Researcher: The target is phosphoglycolate phosphatase from Synergistota: MTIECVIFDFDMTLVDSSYAVTESMNRVAEKEGLPGVTREDVLSVIGIPIRESWEKIWGRFEESWLTDFRAGFSQQEYAGILPFPGTVRVLEELSTRGVRLGIASNRQKPAPPLQVLKLDGYFDSVVGMDDVERGKPAPDMILKGMSDLGGRPDTTLFVGDTADDMAAGRSAGIRPVGLTTGFFTPEVLYSAGAWRVFDSVEDVLSLFEPGATACD

The starting nanobody is: QVQLVESGGGVVQPGRSLRLSCAASGFTSLSFYMGWYRQAPGKQRELVASILWLVGSTNYADSVKGRFTISRDNSKNTMYLQMNSLKPEDTAVYYCARWSILPWLRGDDEIYWGQGTQVTVSS

In silico complex, binder last:
Amino acid sequence: MTIECVIFDFDMTLVDSSYAVTESMNRVAEKEGLPGVTREDVLSVIGIPIRESWEKIWGRFEESWLTDFRAGFSQQEYAGILPFPGTVRVLEELSTRGVRLGIASNRQKPAPPLQVLKLDGYFDSVVGMDDVERGKPAPDMILKGMSDLGGRPDTTLFVGDTADDMAAGRSAGIRPVGLTTGFFTPEVLYSAGAWRVFDSVEDVLSLFEPGATACD
Amino acid sequence: QVQLVESGGGVVQPGRSLRLSCAASGFTSLSFYMGWYRQAPGKQRELVASILWLVGSTNYADSVKGRFTISRDNSKNTMYLQMNSLKPEDTAVYYCARWSILPWLRGDDEIYWGQGTQVTVSS
């Protein structure tokens, strides 16, 4: 079996968006005279609702802080978004092999951040929420991406970091690959339908070695 | 319309049991927790128990460990809290809640609340 197309999620799959969260929280902290936070602080509260997280980090919570955080943190703003180590290498290697590449993201418009990061040139399909009626876990954007790339279900992969990504891939009839870079455990990813789970986007390249995608 | 609807509250004597239910509707994501919070008079709302919906793993506040059991029924989109060996200190309004695993990155960053159900434990 040969993989001809790979469609990627964007946030926490190709890029580490946790820095953007940290930066937005620090903007609130500066405005409100609160202690600054580290990325490690942000990671320590994954899975905890925001009010409880901020009570843990700052000792209290005010609704106006959340309003300011949301106003400063937008899916169209690109501050604090960095490629994971290995993202550029994976895209280069797949492109060199003639693999057609796409993006399927629940961001409304994923193209502008790709342009800012100079990653847009790798992708022949970029699909966001503005391009479909339903976002992931519905299959809509993956089906559109596969169509744009001229791909077939049995030769197309979807790579993402969430349970919704795995479910979207399965609903689209393709094999989903899960990454633990997005704070979801292998247990959650497999329960949602992951075909394979890796700890790094670079590990996707192992699927392109001879015999690596042999059926079950 | 996203909704969480609680039921099962009431007045009971110490040592008795109650079972709370929470029916969820209007949600599409699979990447979430559900849980029970409670708020006693004059106190802040506190997390009592939570369940990572897809895999069923649970967590409990120390004050209820061994007495309360959270569970879910995927086919009915319903969460339960079995409350055994109730104490006067358990008297509170109990709220069903649902939140994303990573509530600030993906645009579904709100915690959703039910309207609450009163539990009163008194002799």

Modeller: All structures and binding outcomes here are computed predictions, not measurements.

Researcher: What about glycine in place of binder Ser31 and histidine in place of Leu54?

Modeller: Ser31 touches target Phe184, while Leu54 meets target Val188, Ser191 and Ala192. The mutant ranks far lower and has no reliable pose, so neither change can be singled out.

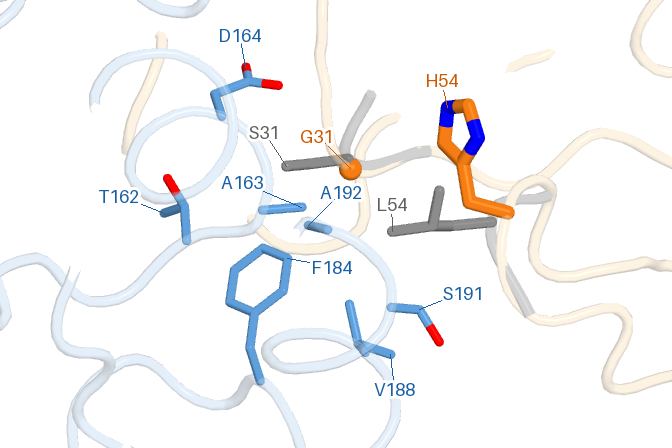
Glycine and histidine at binder 31 and 54, overlaid on the parent's pose near target Phe184 and Val188, with old side chains gray, new ones orange and target residues blue. Only one of the repeated predictions is pictured each time, with dashes for its possible hydrogen bonds; only those that persist from model to model count as bonds in the text.

Researcher: And aspartate in place of Ser31, beside target Phe184?

Modeller: The calculation strongly favors it, and it becomes the parent. Asp31 keeps that contact and hydrogen bonds to target Thr162 and the backbone of Ala163 and Asp164. A carboxylate suits the exposed amides at a helix's start, which probably outweighs the like charge of Asp164.

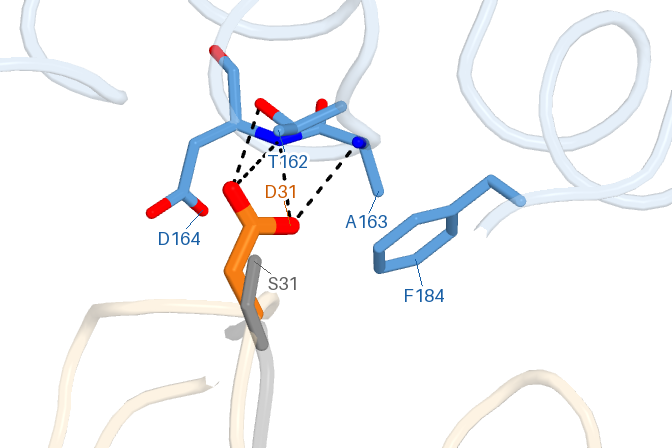
Aspartate at binder 31, with target Thr162, Ala163, Asp164 and Phe184.

Researcher: Histidine in place of Asp31, threonine in place of Leu105 and glutamine in place of Arg106?

Modeller: Asp31 makes those hydrogen bonds, Leu105 rests on target Asp11 and Ser17, and Arg106 grazes target Asn106. Binding is much less likely, by the model. No dependable pose emerges; losing the aspartate may contribute.

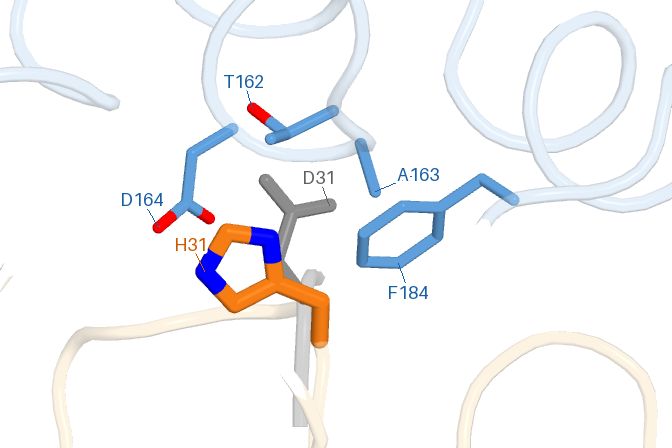
Histidine at binder 31, with target Thr162 and Asp164.

Researcher: How about tryptophan in place of Thr28, isoleucine in place of Trp99 and serine in place of Arg106?

Modeller: Trp99 hydrogen bonds to the target's Gly47 backbone and lies against its Pro49; the other two only brush the target. This ranks far lower. The pose changes, and none of the new residues holds a steady contact, perhaps because isoleucine cannot supply that bond.

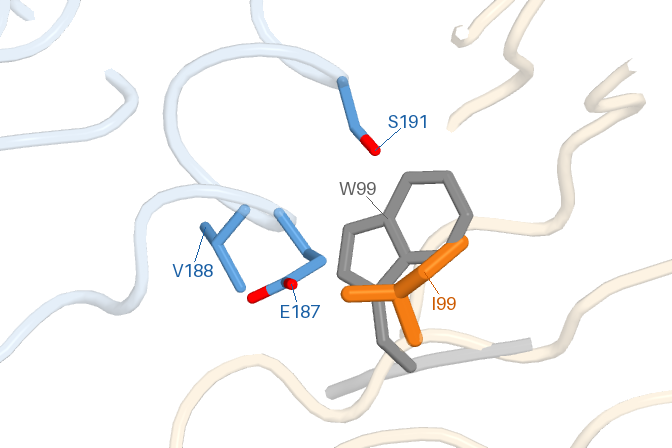
Isoleucine at binder 99, with the parent overlaid on the new pose and target Glu187, Val188 and Ser191 drawn.

Researcher: Leucine in place of Val55, with valine in place of Trp104?

Modeller: Val55 touches target Phe184. Trp104 sits among target Val21, Met25, Ile50 and Ser53, and bonds to the Ile48 backbone. The ranking hardly moves, so the parent stays. Leu55 reaches target Phe184 and Thr185, and Val104 keeps Val21 and Ile50, suggesting a smaller hydrophobic residue can serve there.

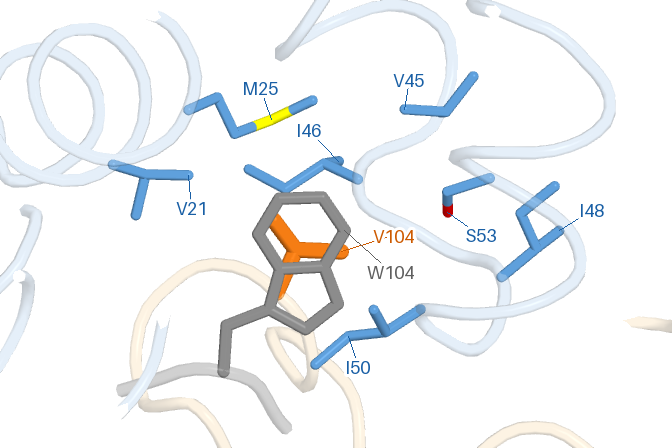
Valine at binder 104, with target Val21, Met25 and Ile50.

Researcher: What of leucine in place of Thr28, isoleucine in place of Asp31 and arginine in place of Trp104?

Modeller: Thr28 skims target Pro137 and Asp164, Asp31 bonds around target Thr162, and Trp104 occupies that hydrophobic patch. The mutant is heavily disfavored, with no trustworthy pose. Removing hydrogen bonds and putting charge among nonpolar groups could both hurt.

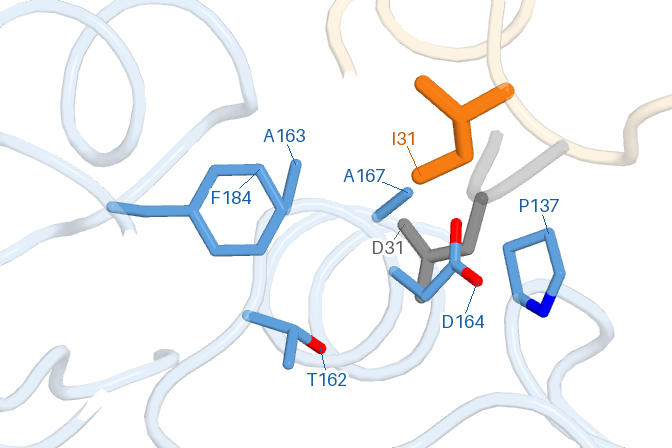
Isoleucine at binder 31, with target Thr162, Asp164 and Phe184.

Researcher: Just isoleucine in place of Val55, which touches target Phe184?

Modeller: It ranks far lower. Ile55 meets target Glu187 and Val188 instead, and binder Ile101 loses target Phe183 while gaining a backbone bond to target Gly47. These contacts don't explain so large a drop, particularly as the mutant carrying leucine here holds level.

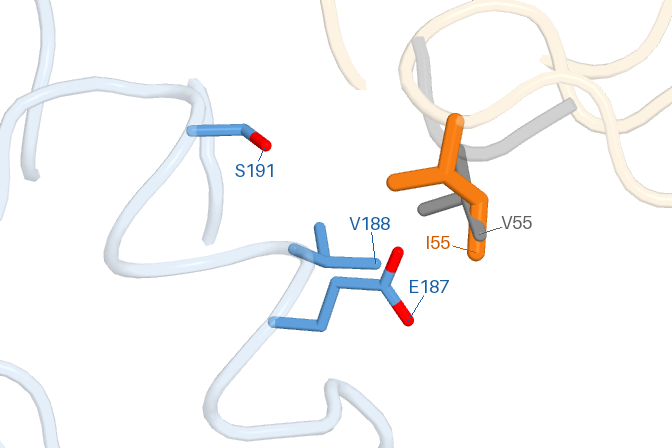
Isoleucine at binder 55 near target Glu187 and Val188, with the parent overlaid on the new pose.

Researcher: Tyrosine in place of Trp99, isoleucine in place of Leu102 and aspartate in place of Leu105?

Modeller: Trp99 holds target Gly47 and Pro49, Leu102 touches target Ile46 and Phe183, and Leu105 meets target Asp11 and Ser17. By the model, this is less likely to bind. Tyr99 keeps only Pro49, Ile102 keeps only Phe183, and Asp105 just grazes target Asn106. Lost packing or repulsion from Asp11 may be responsible.

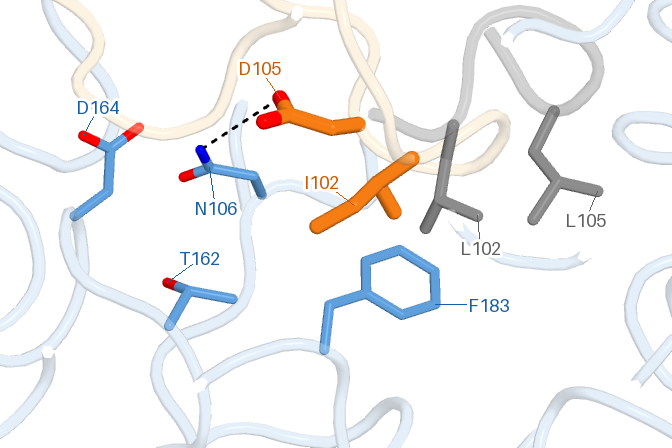
Isoleucine and aspartate at binder 102 and 105 near target Phe183 and Asn106, with the parent overlaid on the new pose.

Researcher: And isoleucine in place of both Val55 and Trp99, plus tryptophan in place of Ile111?

Modeller: Val55 contacts target Phe184, while Trp99 and Ile111 share target Pro49. The calculation strongly disfavors this and cannot place it reliably. Ile55 is costly even alone, so the other changes are hard to judge.

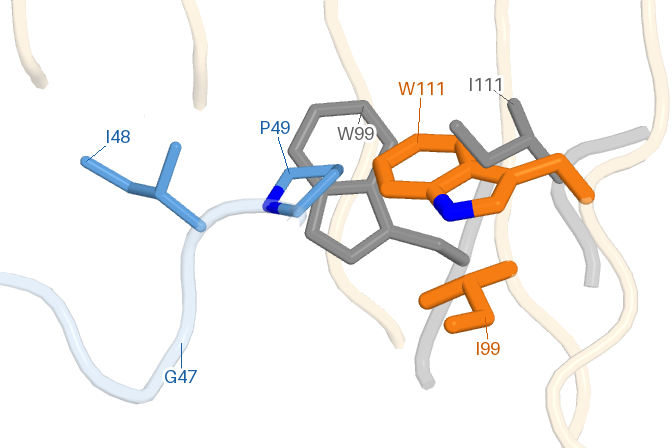
Isoleucine and tryptophan at binder 99 and 111, overlaid on the parent's pose near target Gly47 and Pro49.

Researcher: Isoleucine in place of Leu30, valine in place of Tyr33 and alanine in place of Trp104?

Modeller: Leu30 touches target Ala163 and bonds through its backbone to target Asp164, Tyr33 covers target Gly47, and Trp104 fills the hydrophobic patch. The mutant ranks much lower. Ile30 and Val33 preserve their contacts, but Ala104 reaches only target Val21, so alanine is probably too small.

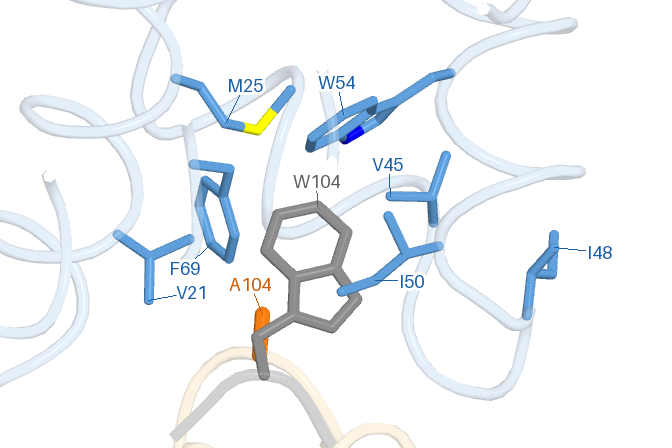
Alanine at binder 104, with target Val21, Met25 and Ile50.

Researcher: What about phenylalanine in place of Leu52 and histidine in place of Leu54?

Modeller: Leu52 scarcely reaches target Phe183, and Leu54 touches target Val188. This is more likely to bind, by the model, and becomes the parent. Phe52 lies against target Phe183 and Phe184, while His54 keeps Val188. Aromatic packing is a plausible reason, though neither change is isolated.

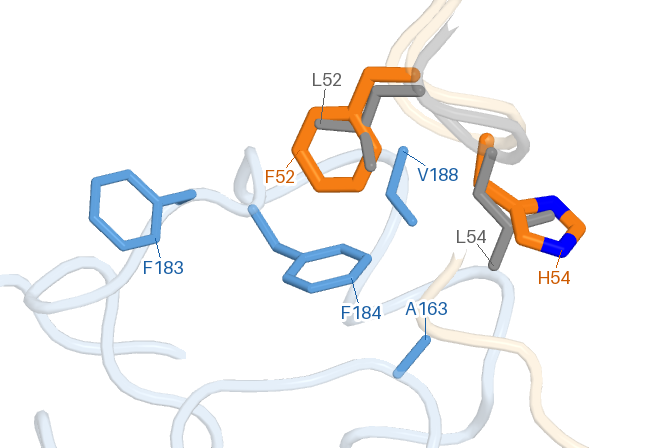
Phenylalanine and histidine at binder 52 and 54, with target Phe183, Phe184 and Val188.

Researcher: Lysine in place of Ser29, valine in place of Leu30 and glutamine in place of Gly107?

Modeller: Ser29 and the Leu30 backbone hydrogen bond to target Asp164, and the Gly107 backbone to target Arg70. It ranks far below the parent. Without a credible pose, disruption of those bonds is only a guess.

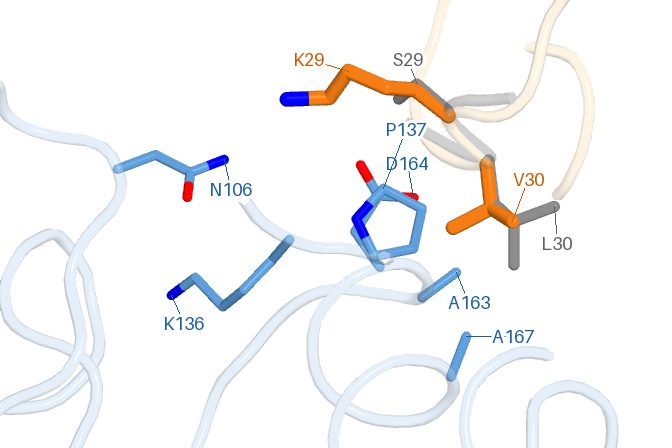
Lysine and valine at binder 29 and 30, overlaid on the parent's pose near target Ala163 and Asp164.

Researcher: Lysine in place of Leu30, with phenylalanine in place of Trp99?

Modeller: Leu30 rests on target Ala163, and Trp99 bonds to target Gly47. The model finds binding far less likely and settles on no pose. Phenylalanine lacks tryptophan's hydrogen bond donor and lysine brings charge to a nonpolar contact; either might matter.

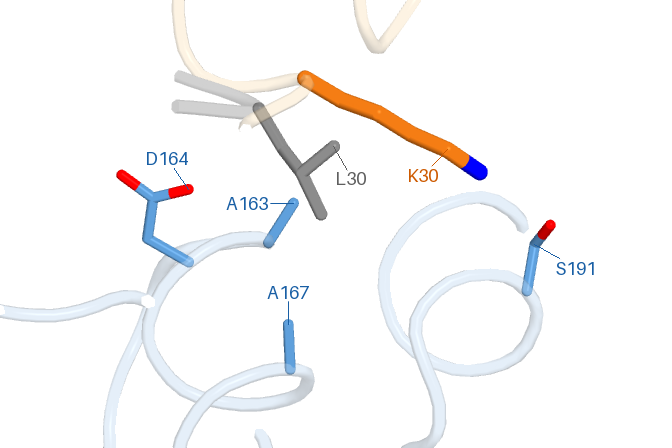
Lysine at binder 30, overlaid on the parent's pose near target Ala163 and Ala167.

Researcher: And methionine in place of both Asp31 and Phe52?

Modeller: Asp31 bonds around target Thr162, and Phe52 meets the target's two phenylalanines. The pair is strongly disfavored, leaving the pose uncertain. Flexible methionine presumably substitutes poorly for a carboxylate, a flat ring, or both.

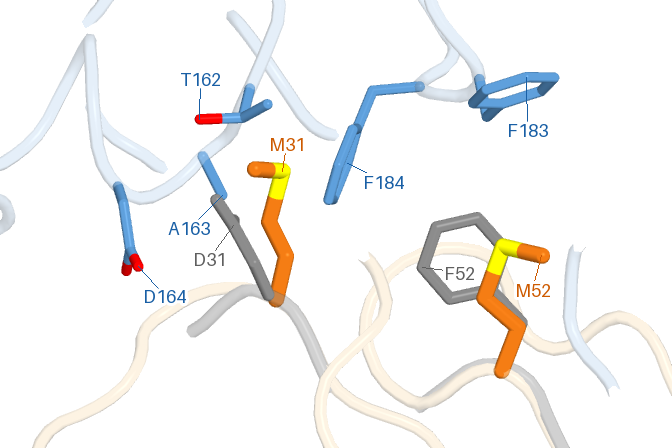
Methionines at binder 31 and 52, overlaid on the parent's pose near target Thr162, Phe183 and Phe184.

Researcher: Leucine in place of His54, alanine in place of Leu102 and phenylalanine in place of Arg106?

Modeller: His54 touches target Val188, Leu102 meets target Ile46 and Phe183, and Arg106 brushes target Phe73 and Arg107. It ranks about level, and the parent stays. Ala102 has no steady contact, but Leu54 adds target Phe184 and Phe106 leans on target Asn106 and Arg107. Gains and losses may cancel.

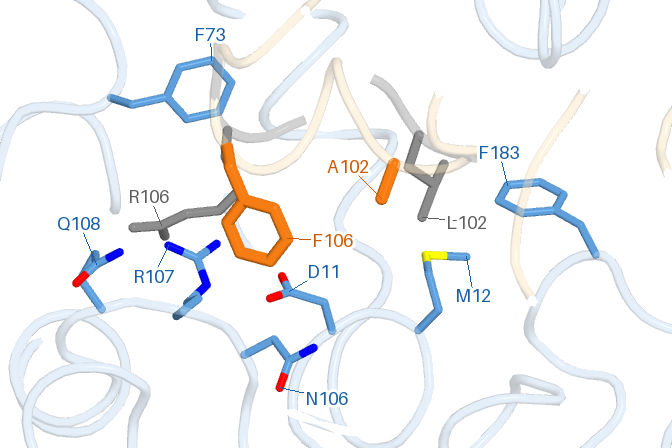
Alanine and phenylalanine at binder 102 and 106, with target Asn106, Arg107 and Phe183.

Researcher: How about alanine in place of Tyr33, tyrosine in place of Ile101 and isoleucine in place of Trp104?

Modeller: Tyr33 touches target Gly47, Ile101 meets target Phe184, and Trp104 spans the patch around target Val21. The calculation favors this mutant, making it the parent. Ala33 keeps Gly47. Tyr101 contacts target Ile46, Phe183 and Phe184 and bonds backbone to backbone with Gly47. Ile104 fits against target Val21, Met25, Ile50 and Trp54. Broader packing at 101 may help, but the changes share the credit.

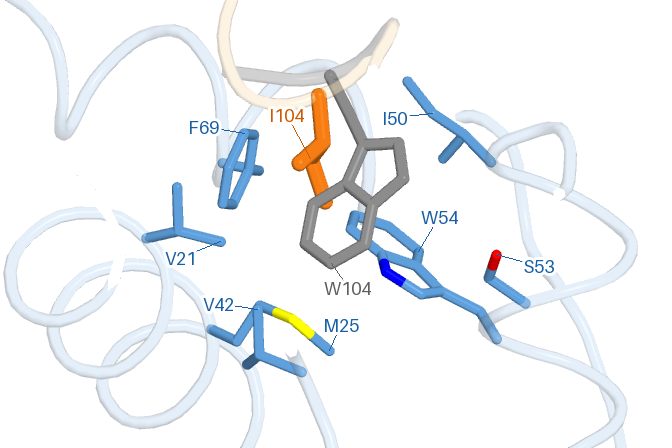
Isoleucine at binder 104, with target Val21, Met25, Ile50 and Trp54.

Researcher: Serine in place of Asp31, which bonds to target Thr162 and the neighboring backbone?

Modeller: That ranks lower. Ser31 hydrogen bonds to target Asp164 and touches target Phe184, but loses the bonds to Thr162 and Ala163. A single hydroxyl apparently cannot match the carboxylate's reach.

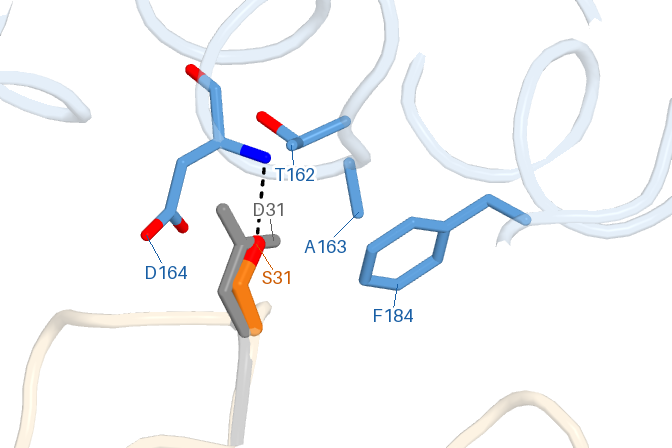
Serine at binder 31, with target Thr162, Ala163 and Asp164.

Researcher: Which design ranks highest overall?

Modeller: The one carrying Asp31, Ala33, Phe52, His54, Tyr101 and Ile104, which ranks far above the start with a confidently predicted interface: QVQLVESGGGVVQPGRSLRLSCAASGFTSLDFAMGWYRQAPGKQRELVASIFWHVGSTNYADSVKGRFTISRDNSKNTMYLQMNSLKPEDTAVYYCARWSYLPILRGDDEIYWGQGTQVTVSS

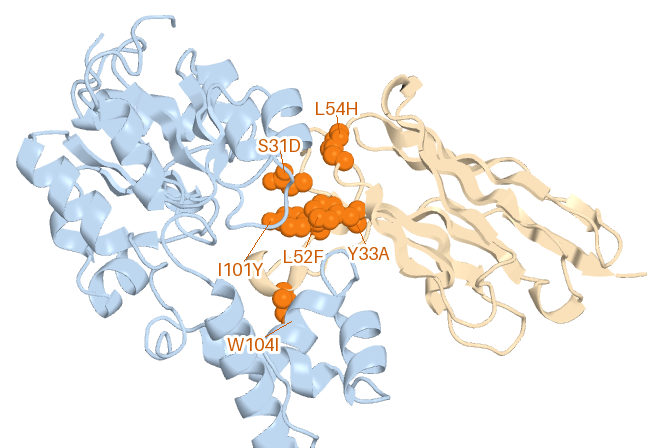
The final complex, with the target pale blue, the binder pale orange and side chains differing from the start as orange spheres.

Researcher: What does this target want from a binder?

Modeller: The predictions most clearly favor aspartate at binder 31, bonding to target Thr162 and the following backbone. Grouped changes suggest aromatics at 52 and 101 against target Phe183 and Phe184, tryptophan at 99 for the target's Gly47 backbone, and a hydrophobic residue of at least valine's size at 104. They also favor keeping binder Ser29 and Leu30 beside target Asp164. Binder positions 33 and 54 appear more tolerant.

The calculation disfavors isoleucine at 55 even alone. Charged residues at 30, 104 or 105 also look best avoided, although each appears only alongside other changes.